The site on this target is a helical surface with mixed demands. Small alanines leave little for a side chain to grip, leucines, a valine and a phenylalanine offer greasy patches, and acidic and basic residues sit close by. A binder has to cover the greasy parts without stranding a charge or crowding the helices.

The target is a stress-response A/B barrel domain-containing protein from an Actinomycetota bacterium. The binder is a nanobody, a single antibody domain that makes contact mainly through three loops, CDR1, CDR2 and CDR3. Every structure here is a computed model, and whether a replacement helps, hurts or leaves binding alone is also a computed judgement, not a measurement.

Target sequence: MLEHVVLFRLPPGQLAGLDGFISALKQFLGECGDIVESRVVGDLGLRAANDRAYHVMAVIRFEDAASFLDYVGSEAHQTFLRDVIRARNVALAGIQVPSKTLEC

Starting nanobody: EVQLVESGGGLVQPGGSLRLSCTTSTSLSSFVAMGWYRQAPGKQRELVASIIGETLRRYADSMKGRFTISRDNARNTVFLEMNNLTTEDTAVYYCNAERLLPDGFLEKYWGQGTQVTVSS

Both chains are numbered sequentially from their first residue. In the starting model, CDR2 lies along the target's Asp64, Ala65, Ala66 and Leu69, with the binder's Arg58 forming a salt bridge to the target's Asp70. CDR3 covers Phe68, Val72, Leu81 and Arg86, and Val32 in CDR1 rests on Leu69. Each round below changes the parent sequence, meaning the best design so far.

## Round 1: L56Y and L100Q

Leu56 in CDR2 sits against the target's Asp64, Ala65 and Ala66, while Leu100 in CDR3 covers Phe68 and Val72. Tyrosine replaces the first and glutamine the second.

The pair is predicted to bind more weakly, so the parent sequence stays. The model cannot place the new side chains reliably, which leaves no new contacts to compare. One likely factor is polarity: glutamine is a poorer match than leucine for a greasy patch.

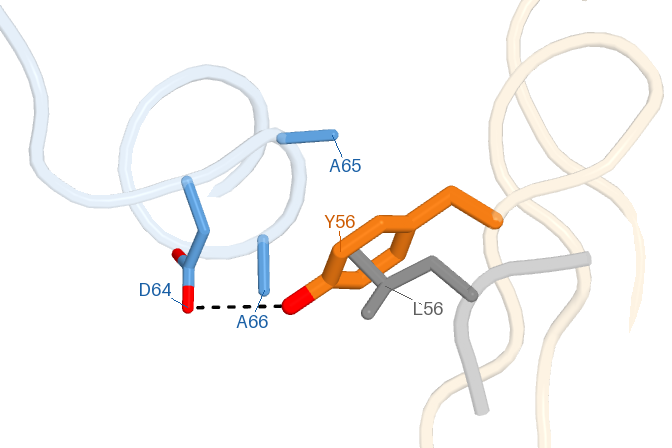
L56Y in close-up, with the old side chain in gray, the new one in orange and the target's Asp64, Ala65 and Ala66 in blue. Here and below, any dashes link polar atoms that lie close in one sampled model; some don't hold up in repeat predictions, and the text doesn't count them.

## Round 2: R58E and G104I

Arg58 in CDR2 touches the target's Ala66 and pairs with Asp70. Gly104 in CDR3 only grazes Val72, His77 and Leu81. Here glutamate replaces the arginine and isoleucine the glycine.

The modelled interaction gets weaker, and the parent sequence is kept. Again the pose is too uncertain to read contacts from. Glutamate would bring a negative charge to a spot where the target already has one, which probably hurts.

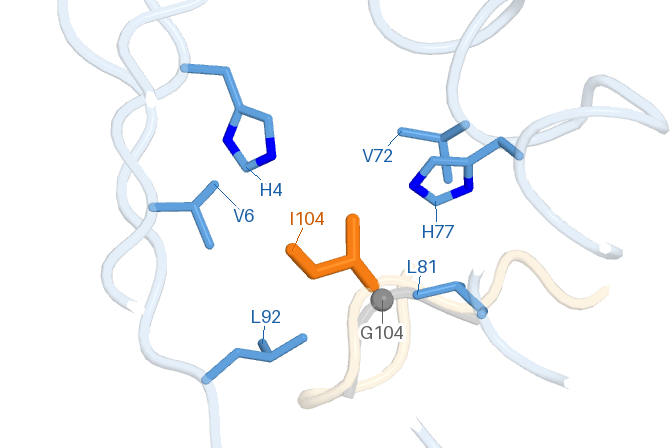
G104I in close-up, with the target's His4, Val6, Val72, His77, Leu81 and Leu92.

## Round 3: I52V and G104L

Ile52 in CDR2 rests on the target's Ala65, Ala66 and Leu69. It becomes valine, a slightly smaller greasy residue, while Gly104 becomes leucine.

This version is predicted to bind more tightly, and both replacements carry forward. Val52 keeps all three of the old contacts. Leu104 now packs against the target's His4, and nearby Phe105 shifts from Gln78 towards Arg82 as Leu106 picks up Gly73. The added greasy surface at 104 may well help, though the two changes were not tested apart.

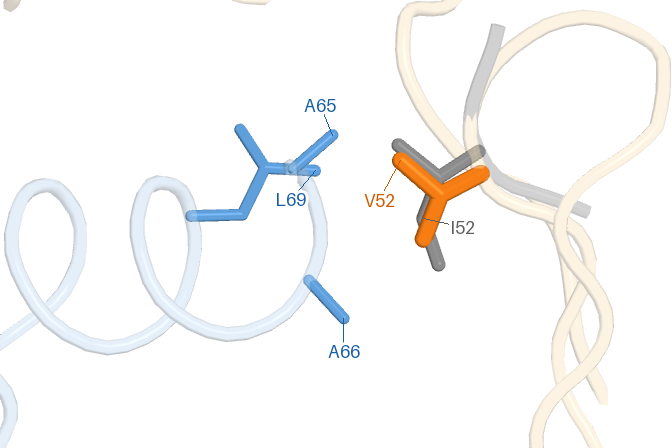
I52V in close-up, with the target's Ala65, Ala66 and Leu69.

## Round 4: L104M and L106W

Both positions are in CDR3. Leu104 packs on the target's His4 and Leu106 on Gly73. Methionine goes in at 104 and tryptophan at 106.

The modelled interaction gets much weaker, and the parent sequence stands. No trustworthy placement emerges for either side chain. Tryptophan is far bulkier than leucine and may not fit here, but the round cannot say which change does the damage.

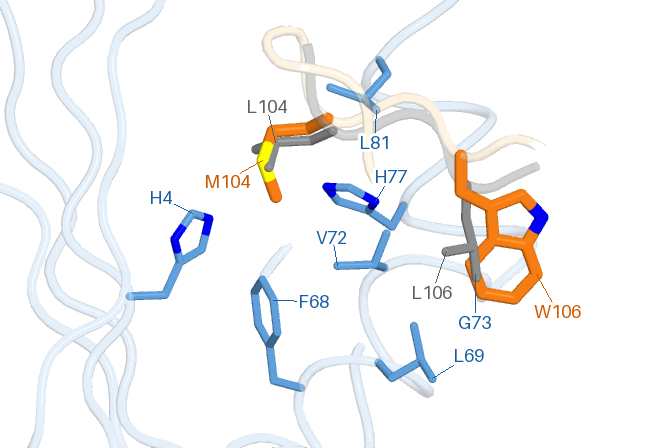
L104M and L106W in close-up, with the target's His4, Phe68, Leu69, Val72, Gly73, His77 and Leu81.

## Round 5: V52N, R58N, L104M and F105T

Four replacements arrive together. Val52 covers the target's Ala65, Ala66 and Leu69; Arg58 holds Asp70; Leu104 meets His4; and Phe105 lies against Leu81, Arg82 and Arg86.

The combination is predicted to bind far more weakly, so none of it is kept. The model offers no dependable pose. Among the plausible costs are the lost positive charge opposite Asp70 and the lost aromatic ring at 105, but four simultaneous changes cannot be untangled.

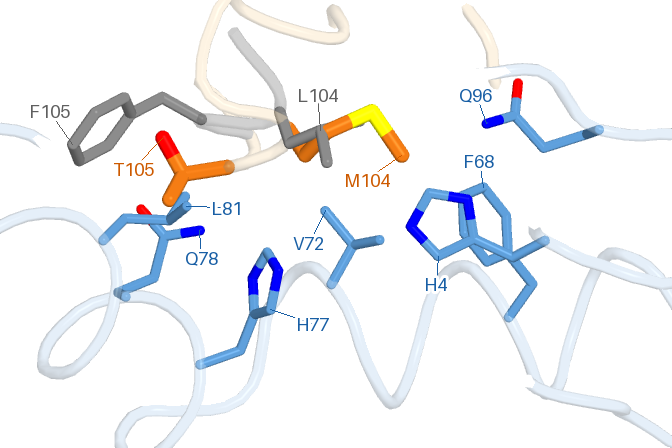
L104M and F105T laid onto the earlier design's pose, with the target's His4, Phe68, Val72, His77, Gln78, Leu81 and Gln96.

## Round 6: M34V, L56E, R58K and F105Y

Met34 in CDR1 has no steady contact with the target. Leu56 rests on Asp64 and Ala65, Arg58 pairs with Asp70, and Phe105 covers Leu81, Arg82 and Arg86.

Predicted binding is about level with the parent sequence, which therefore stays. Glu56 sits near the like-charged Asp64, yet its side chain hydrogen-bonds to the backbone of Ala65 and Ala66. Tyr105 gains a hydrogen bond to Arg86 but leaves Arg82. Lys58, though still positive, only brushes Ala66 and Asp70, and Leu106 loses Gly73. Gains and losses may roughly cancel.

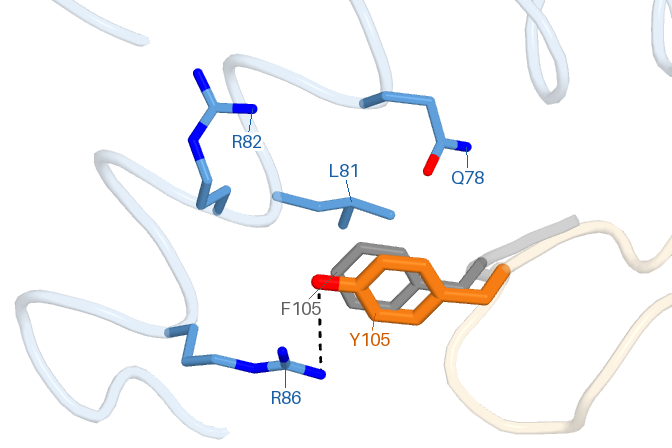
F105Y in close-up, with the target's Gln78, Leu81, Arg82 and Arg86.

## Round 7: L100W and L104A

Leu100 still covers the target's Phe68 and Val72, and Leu104 still packs on His4. One becomes much larger, the other much smaller.

The modelled interaction weakens sharply, and the parent sequence is unchanged. With no reliable pose, the contacts cannot explain why. Size is the natural suspect: tryptophan may crowd its patch, and alanine has little surface to offer His4.

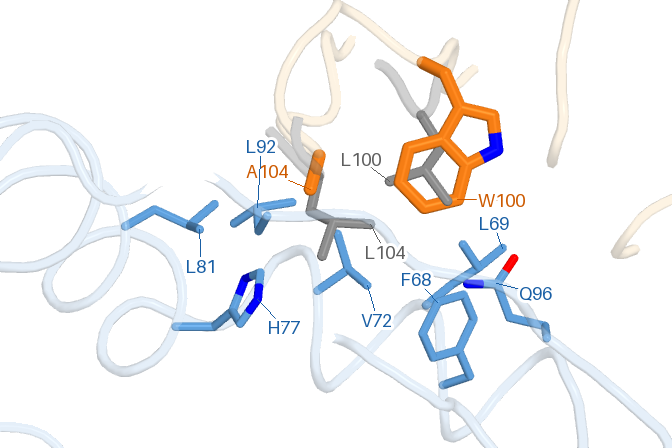
L104A and L100W in close-up, with the target's Phe68, Leu69, Val72, His77, Leu81, Leu92 and Gln96.

## Round 8: V32A, L56E, E98Q and F105Y

Val32 in CDR1 packs on the target's Leu69, which Glu98 in CDR3 barely reaches. Leu56 and Phe105 make the contacts described in round 6, and receive the same glutamate and tyrosine. This time Arg58 and Met34 are left alone.

The set is predicted to bind more tightly, and all four replacements join the parent sequence. Ala32 keeps its contact with Leu69, and Gln98 still only grazes it. Glu56 again hydrogen-bonds to the backbone of Ala65 and Ala66, which may offset its closeness to Asp64. Tyr105 packs on Leu81 and Arg86. No single change can claim the gain.

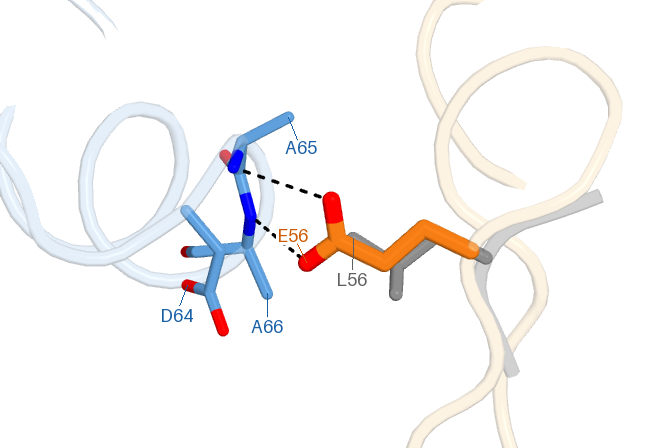
L56E in close-up, with the target's Asp64, Ala65 and Ala66.

## Round 9: V52M and Q98F

Val52 lies on the target's Ala65, Ala66 and Leu69, and Gln98 skims Leu69. Methionine and phenylalanine take their places.

The result is predicted to bind more weakly, and neither replacement is kept. Met52 touches the same three residues as valine did, while Phe98 loses even the slight contact with Leu69. These small differences do not really explain the drop.

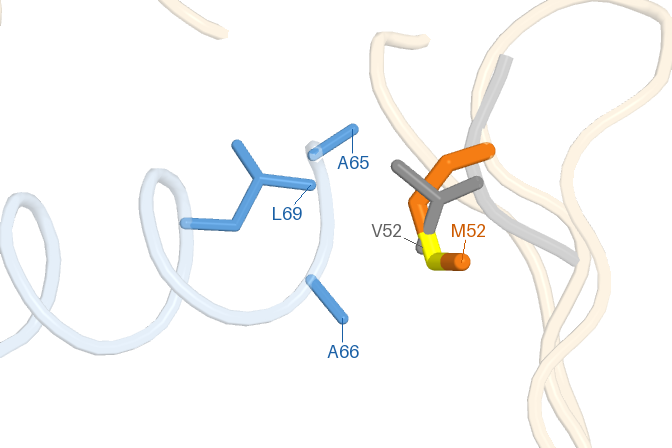
V52M in close-up, with the target's Ala65, Ala66 and Leu69.

## Round 10: P102L and L104H

Pro102 in CDR3 barely meets the target's Leu92. Leu104 now packs on both His4 and Leu92. The replacements are leucine and histidine.

Predicted binding falls a long way, so the parent sequence stays. Leu102 does no more than the proline did. His104 keeps Leu92 but trades His4 for Val6. Histidine is more polar than leucine, which probably suits this greasy pocket less well.

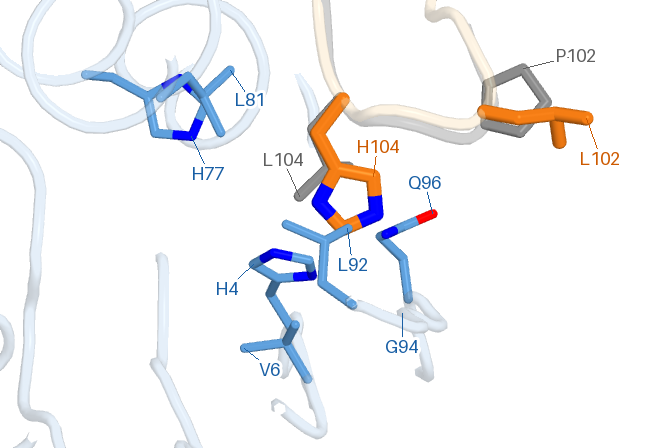
L104H and P102L in close-up, with the target's His4, Val6, His77, Leu81, Leu92, Gly94 and Gln96.

## Round 11: V52F, E56N, Q98Y and Y105F

Val52 covers the target's Ala65, Ala66 and Leu69, Glu56 bonds to the helix backbone, Gln98 grazes Leu69, and Tyr105 packs on Leu81 and Arg86. All four change at once.

The modelled interaction gets much weaker, and the parent sequence holds. Phe52 and Tyr98 touch what their predecessors touched, and Phe105 even spreads onto Gln78 and Arg82. But Asn56 makes no steady contact, and Arg58 loses its salt bridge with Asp70. Those two polar losses are the likeliest reason.

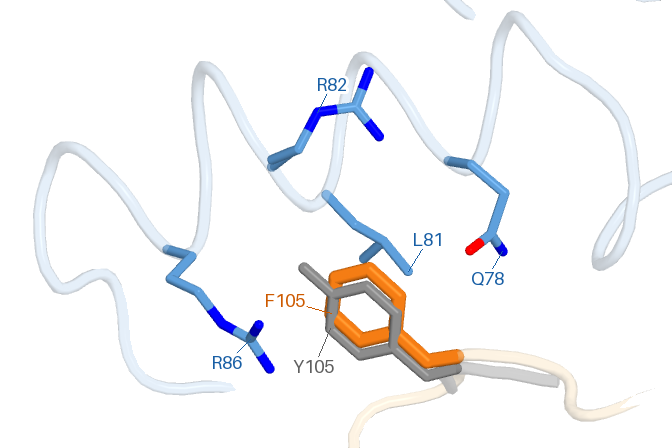
Y105F in close-up, with the target's Gln78, Leu81, Arg82 and Arg86.

## Round 12: L104N and Y105D

Leu104 packs on the target's His4 and Leu92, next to Tyr105 on Leu81 and Arg86. Asparagine and aspartate replace them.

This pair is predicted to bind more weakly, and it is dropped. Asp105 does form a salt bridge with Arg86, and Leu106 gains Val72. Asn104, however, only skims its surroundings. The new charge pair apparently fails to repay the loss of greasy packing.

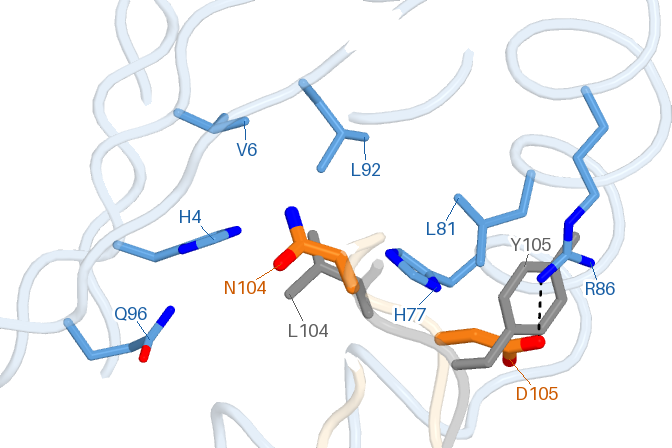
L104N and Y105D in close-up, with the target's His4, Val6, His77, Leu81, Arg86, Leu92 and Gln96.

## Round 13: V52N and R57L

Val52 makes its usual contacts with the target's Ala65, Ala66 and Leu69. Its CDR2 neighbour Arg57 has no steady contact. They become asparagine and leucine.

The modelled interaction gets stronger, and both replacements carry forward. Asn52 stays on the two alanines but leaves Leu69, Leu57 touches nothing steadily, and the binder's Asp103 loses a salt bridge with Arg86. On contacts alone this looks like a loss, so the reason for the gain remains open.

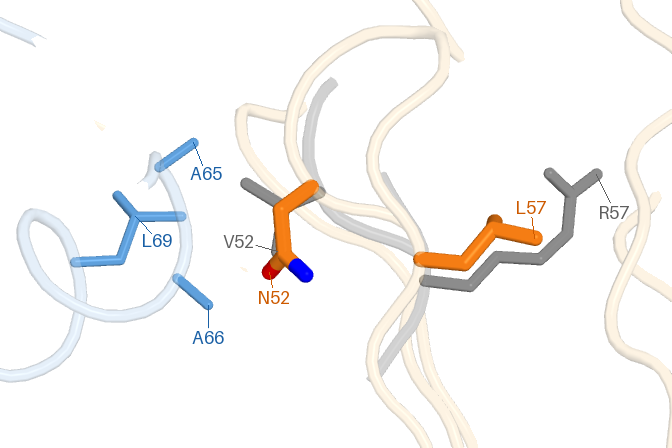
V52N and R57L in close-up, with the target's Ala65, Ala66 and Leu69.

## Round 14: E56D and R58F

Glu56 packs on the target's Asp64 and Ala65 and bonds to the helix backbone, and Arg58 pairs with Asp70. Aspartate and phenylalanine replace them.

Binding is predicted to be far weaker, and the parent sequence remains. Asp56 barely reaches Ala65, and Phe58 finds no steady contact. Aspartate is shorter than glutamate, and phenylalanine has no charge to offer Asp70, so both changes plausibly cost something.

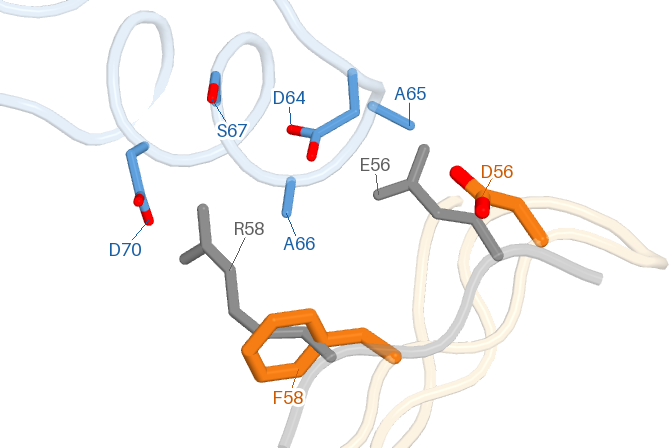
E56D and R58F in close-up, with the target's Asp64, Ala65, Ala66, Ser67 and Asp70.

## Round 15: Y105G and L106H

Tyr105 packs on the target's Leu81 and Arg86 and hydrogen-bonds to the arginine, while Leu106 sits on Gly73. Glycine and histidine go in.

The modelled interaction drops steeply, and neither is kept. His106 holds Gly73 and adds Val72, but Gly105 hardly meets Leu81 or Arg86. With no side chain to cover that patch, glycine is the more obvious weakness.

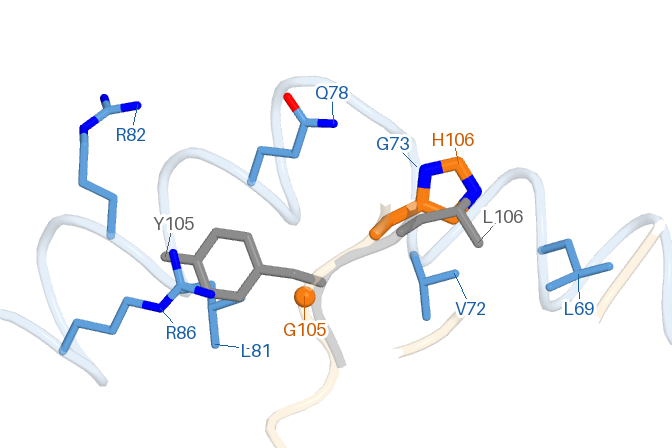
L106H and Y105G in close-up, with the target's Leu69, Val72, Gly73, Gln78, Leu81, Arg82 and Arg86.

## Round 16: A32I and Y105V

Ala32 rests on the target's Leu69, and Tyr105 covers Leu81 and Arg86. Isoleucine and valine replace them.

The design is predicted to bind far more weakly, so the parent sequence stays. Ile32 reaches Phe68 as well as Leu69, and Asn52 regains Leu69, yet Val105 has no steady contact at all. Valine lacks tyrosine's ring and hydroxyl, and that loss probably outweighs the extra packing.

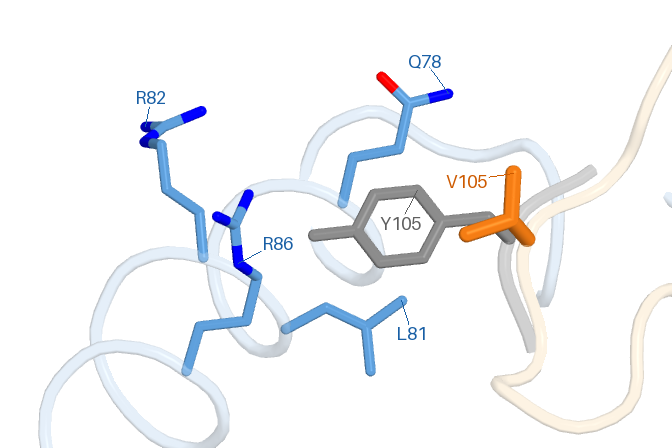
Y105V in close-up, with the target's Gln78, Leu81, Arg82 and Arg86.

## Round 17: A33M and L100T

Ala33 in CDR1 just grazes the target's Leu69, and Leu100 packs on Phe68. Methionine and threonine are tried.

Predicted binding worsens greatly, and both are set aside. Met33 gains firm contact with Leu69, while Thr100 moves from Phe68 to Val72. Threonine is smaller and more polar than leucine, a likely handicap on this patch.

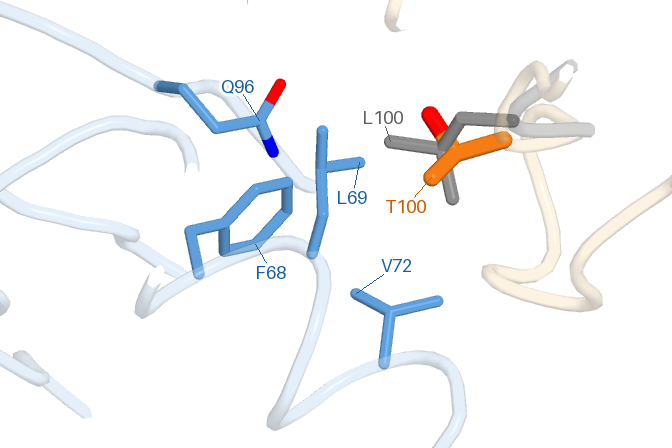
L100T in close-up, with the target's Phe68, Leu69, Val72 and Gln96.

## Round 18: L104M and Y105Q

Leu104 packs on the target's His4 and Leu92, and Tyr105 on Leu81 and Arg86. Methionine and glutamine stand in.

The modelled interaction gets weaker, leaving the parent sequence in place. Met104 holds His4 but swaps Leu92 for Phe68, and Gln105 only brushes Leu81. Glutamine is polar but has no ring, which may be why it covers this patch poorly.

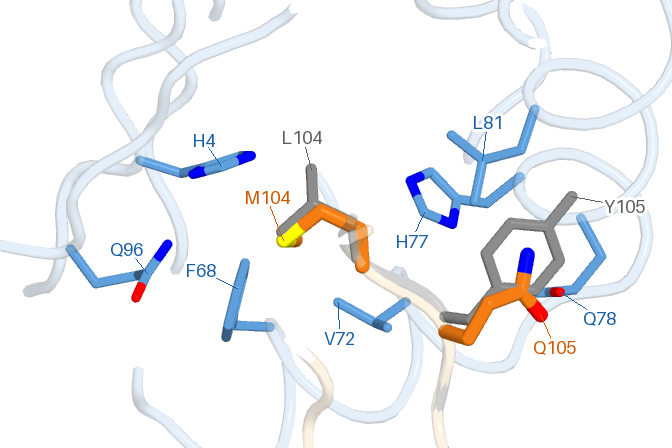
L104M and Y105Q in close-up, with the target's His4, Phe68, Val72, His77, Gln78, Leu81 and Gln96.

## Round 19: N52H, E56D, D103Y and L104I

Asn52 lies on the target's Ala65 and Ala66, Glu56 bonds to their backbone, Asp103 grazes Leu81 and Leu92, and Leu104 packs on His4 and Leu92.

Together the four are predicted to bind far more weakly, and the parent sequence survives. His52 keeps both alanines, and Tyr103 gains Leu92 and Ala93. Asp56 keeps a hydrogen bond only to Ala65, Ile104 shifts to His77 and Leu81, and Tyr105 loses Leu81. The disturbed packing around 104 and 105 may matter most, but the round does not isolate it.

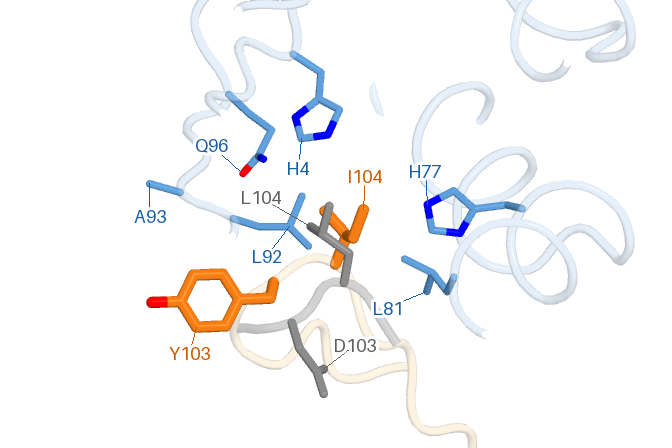
L104I and D103Y in close-up, with the target's His4, His77, Leu81, Leu92, Ala93 and Gln96.

## What this target wants from a binder

The best design is the parent sequence from round 13, predicted to bind far more tightly than the starting nanobody. It carries V32A, I52N, L56E, R57L, E98Q, G104L and F105Y.

Final nanobody: EVQLVESGGGLVQPGGSLRLSCTTSTSLSSFAAMGWYRQAPGKQRELVASINGETELRYADSMKGRFTISRDNARNTVFLEMNNLTTEDTAVYYCNAQRLLPDLYLEKYWGQGTQVTVSS

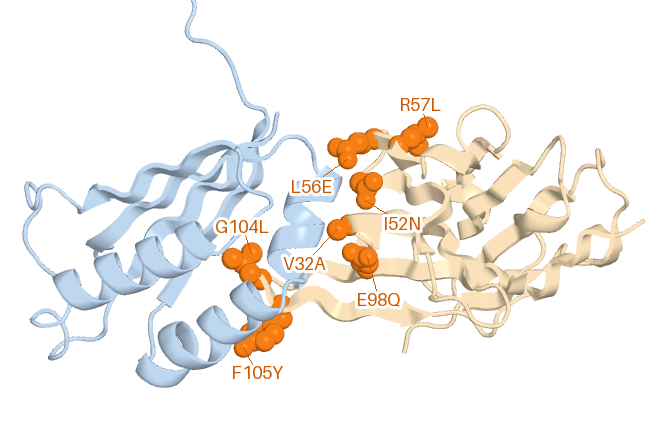
The whole final complex, with the target in pale blue, the binder in pale orange and the side chains that differ from the start as orange spheres.

The predictions favor leucine at the greasy CDR3 positions. Leu104 sits against the target's His4 and Leu92, and every round that swaps it for isoleucine, methionine, alanine, histidine or asparagine comes out weaker. Leu100 on Phe68 and Leu106 on Gly73 follow the same pattern with fewer alternatives tried. Polar or much bulkier residues are best avoided at both.

Position 105 favors an aromatic residue. Tyrosine packs on the target's Leu81 and Arg86 and can hydrogen-bond to the arginine. Phenylalanine served in earlier parents, while threonine, aspartate, glycine, valine and glutamine appear only in weaker designs.

In CDR2, Arg58 is the best choice seen opposite Asp70. Glutamate, asparagine and phenylalanine all come with weaker predictions, and lysine with no gain. At 56, glutamate looks better than aspartate or asparagine, because its side chain reaches the helix backbone despite the nearby Asp64. Position 52 is more forgiving: isoleucine, valine and asparagine all appear in parent sequences, though larger side chains there have only turned up in weaker designs. At 32, a small alanine is enough to meet Leu69.

These lessons keep some doubt, because every round changed at least two residues, so no position was tested alone. New contacts are not a reliable guide either: several weaker designs gained some, and round 13 improved while losing them.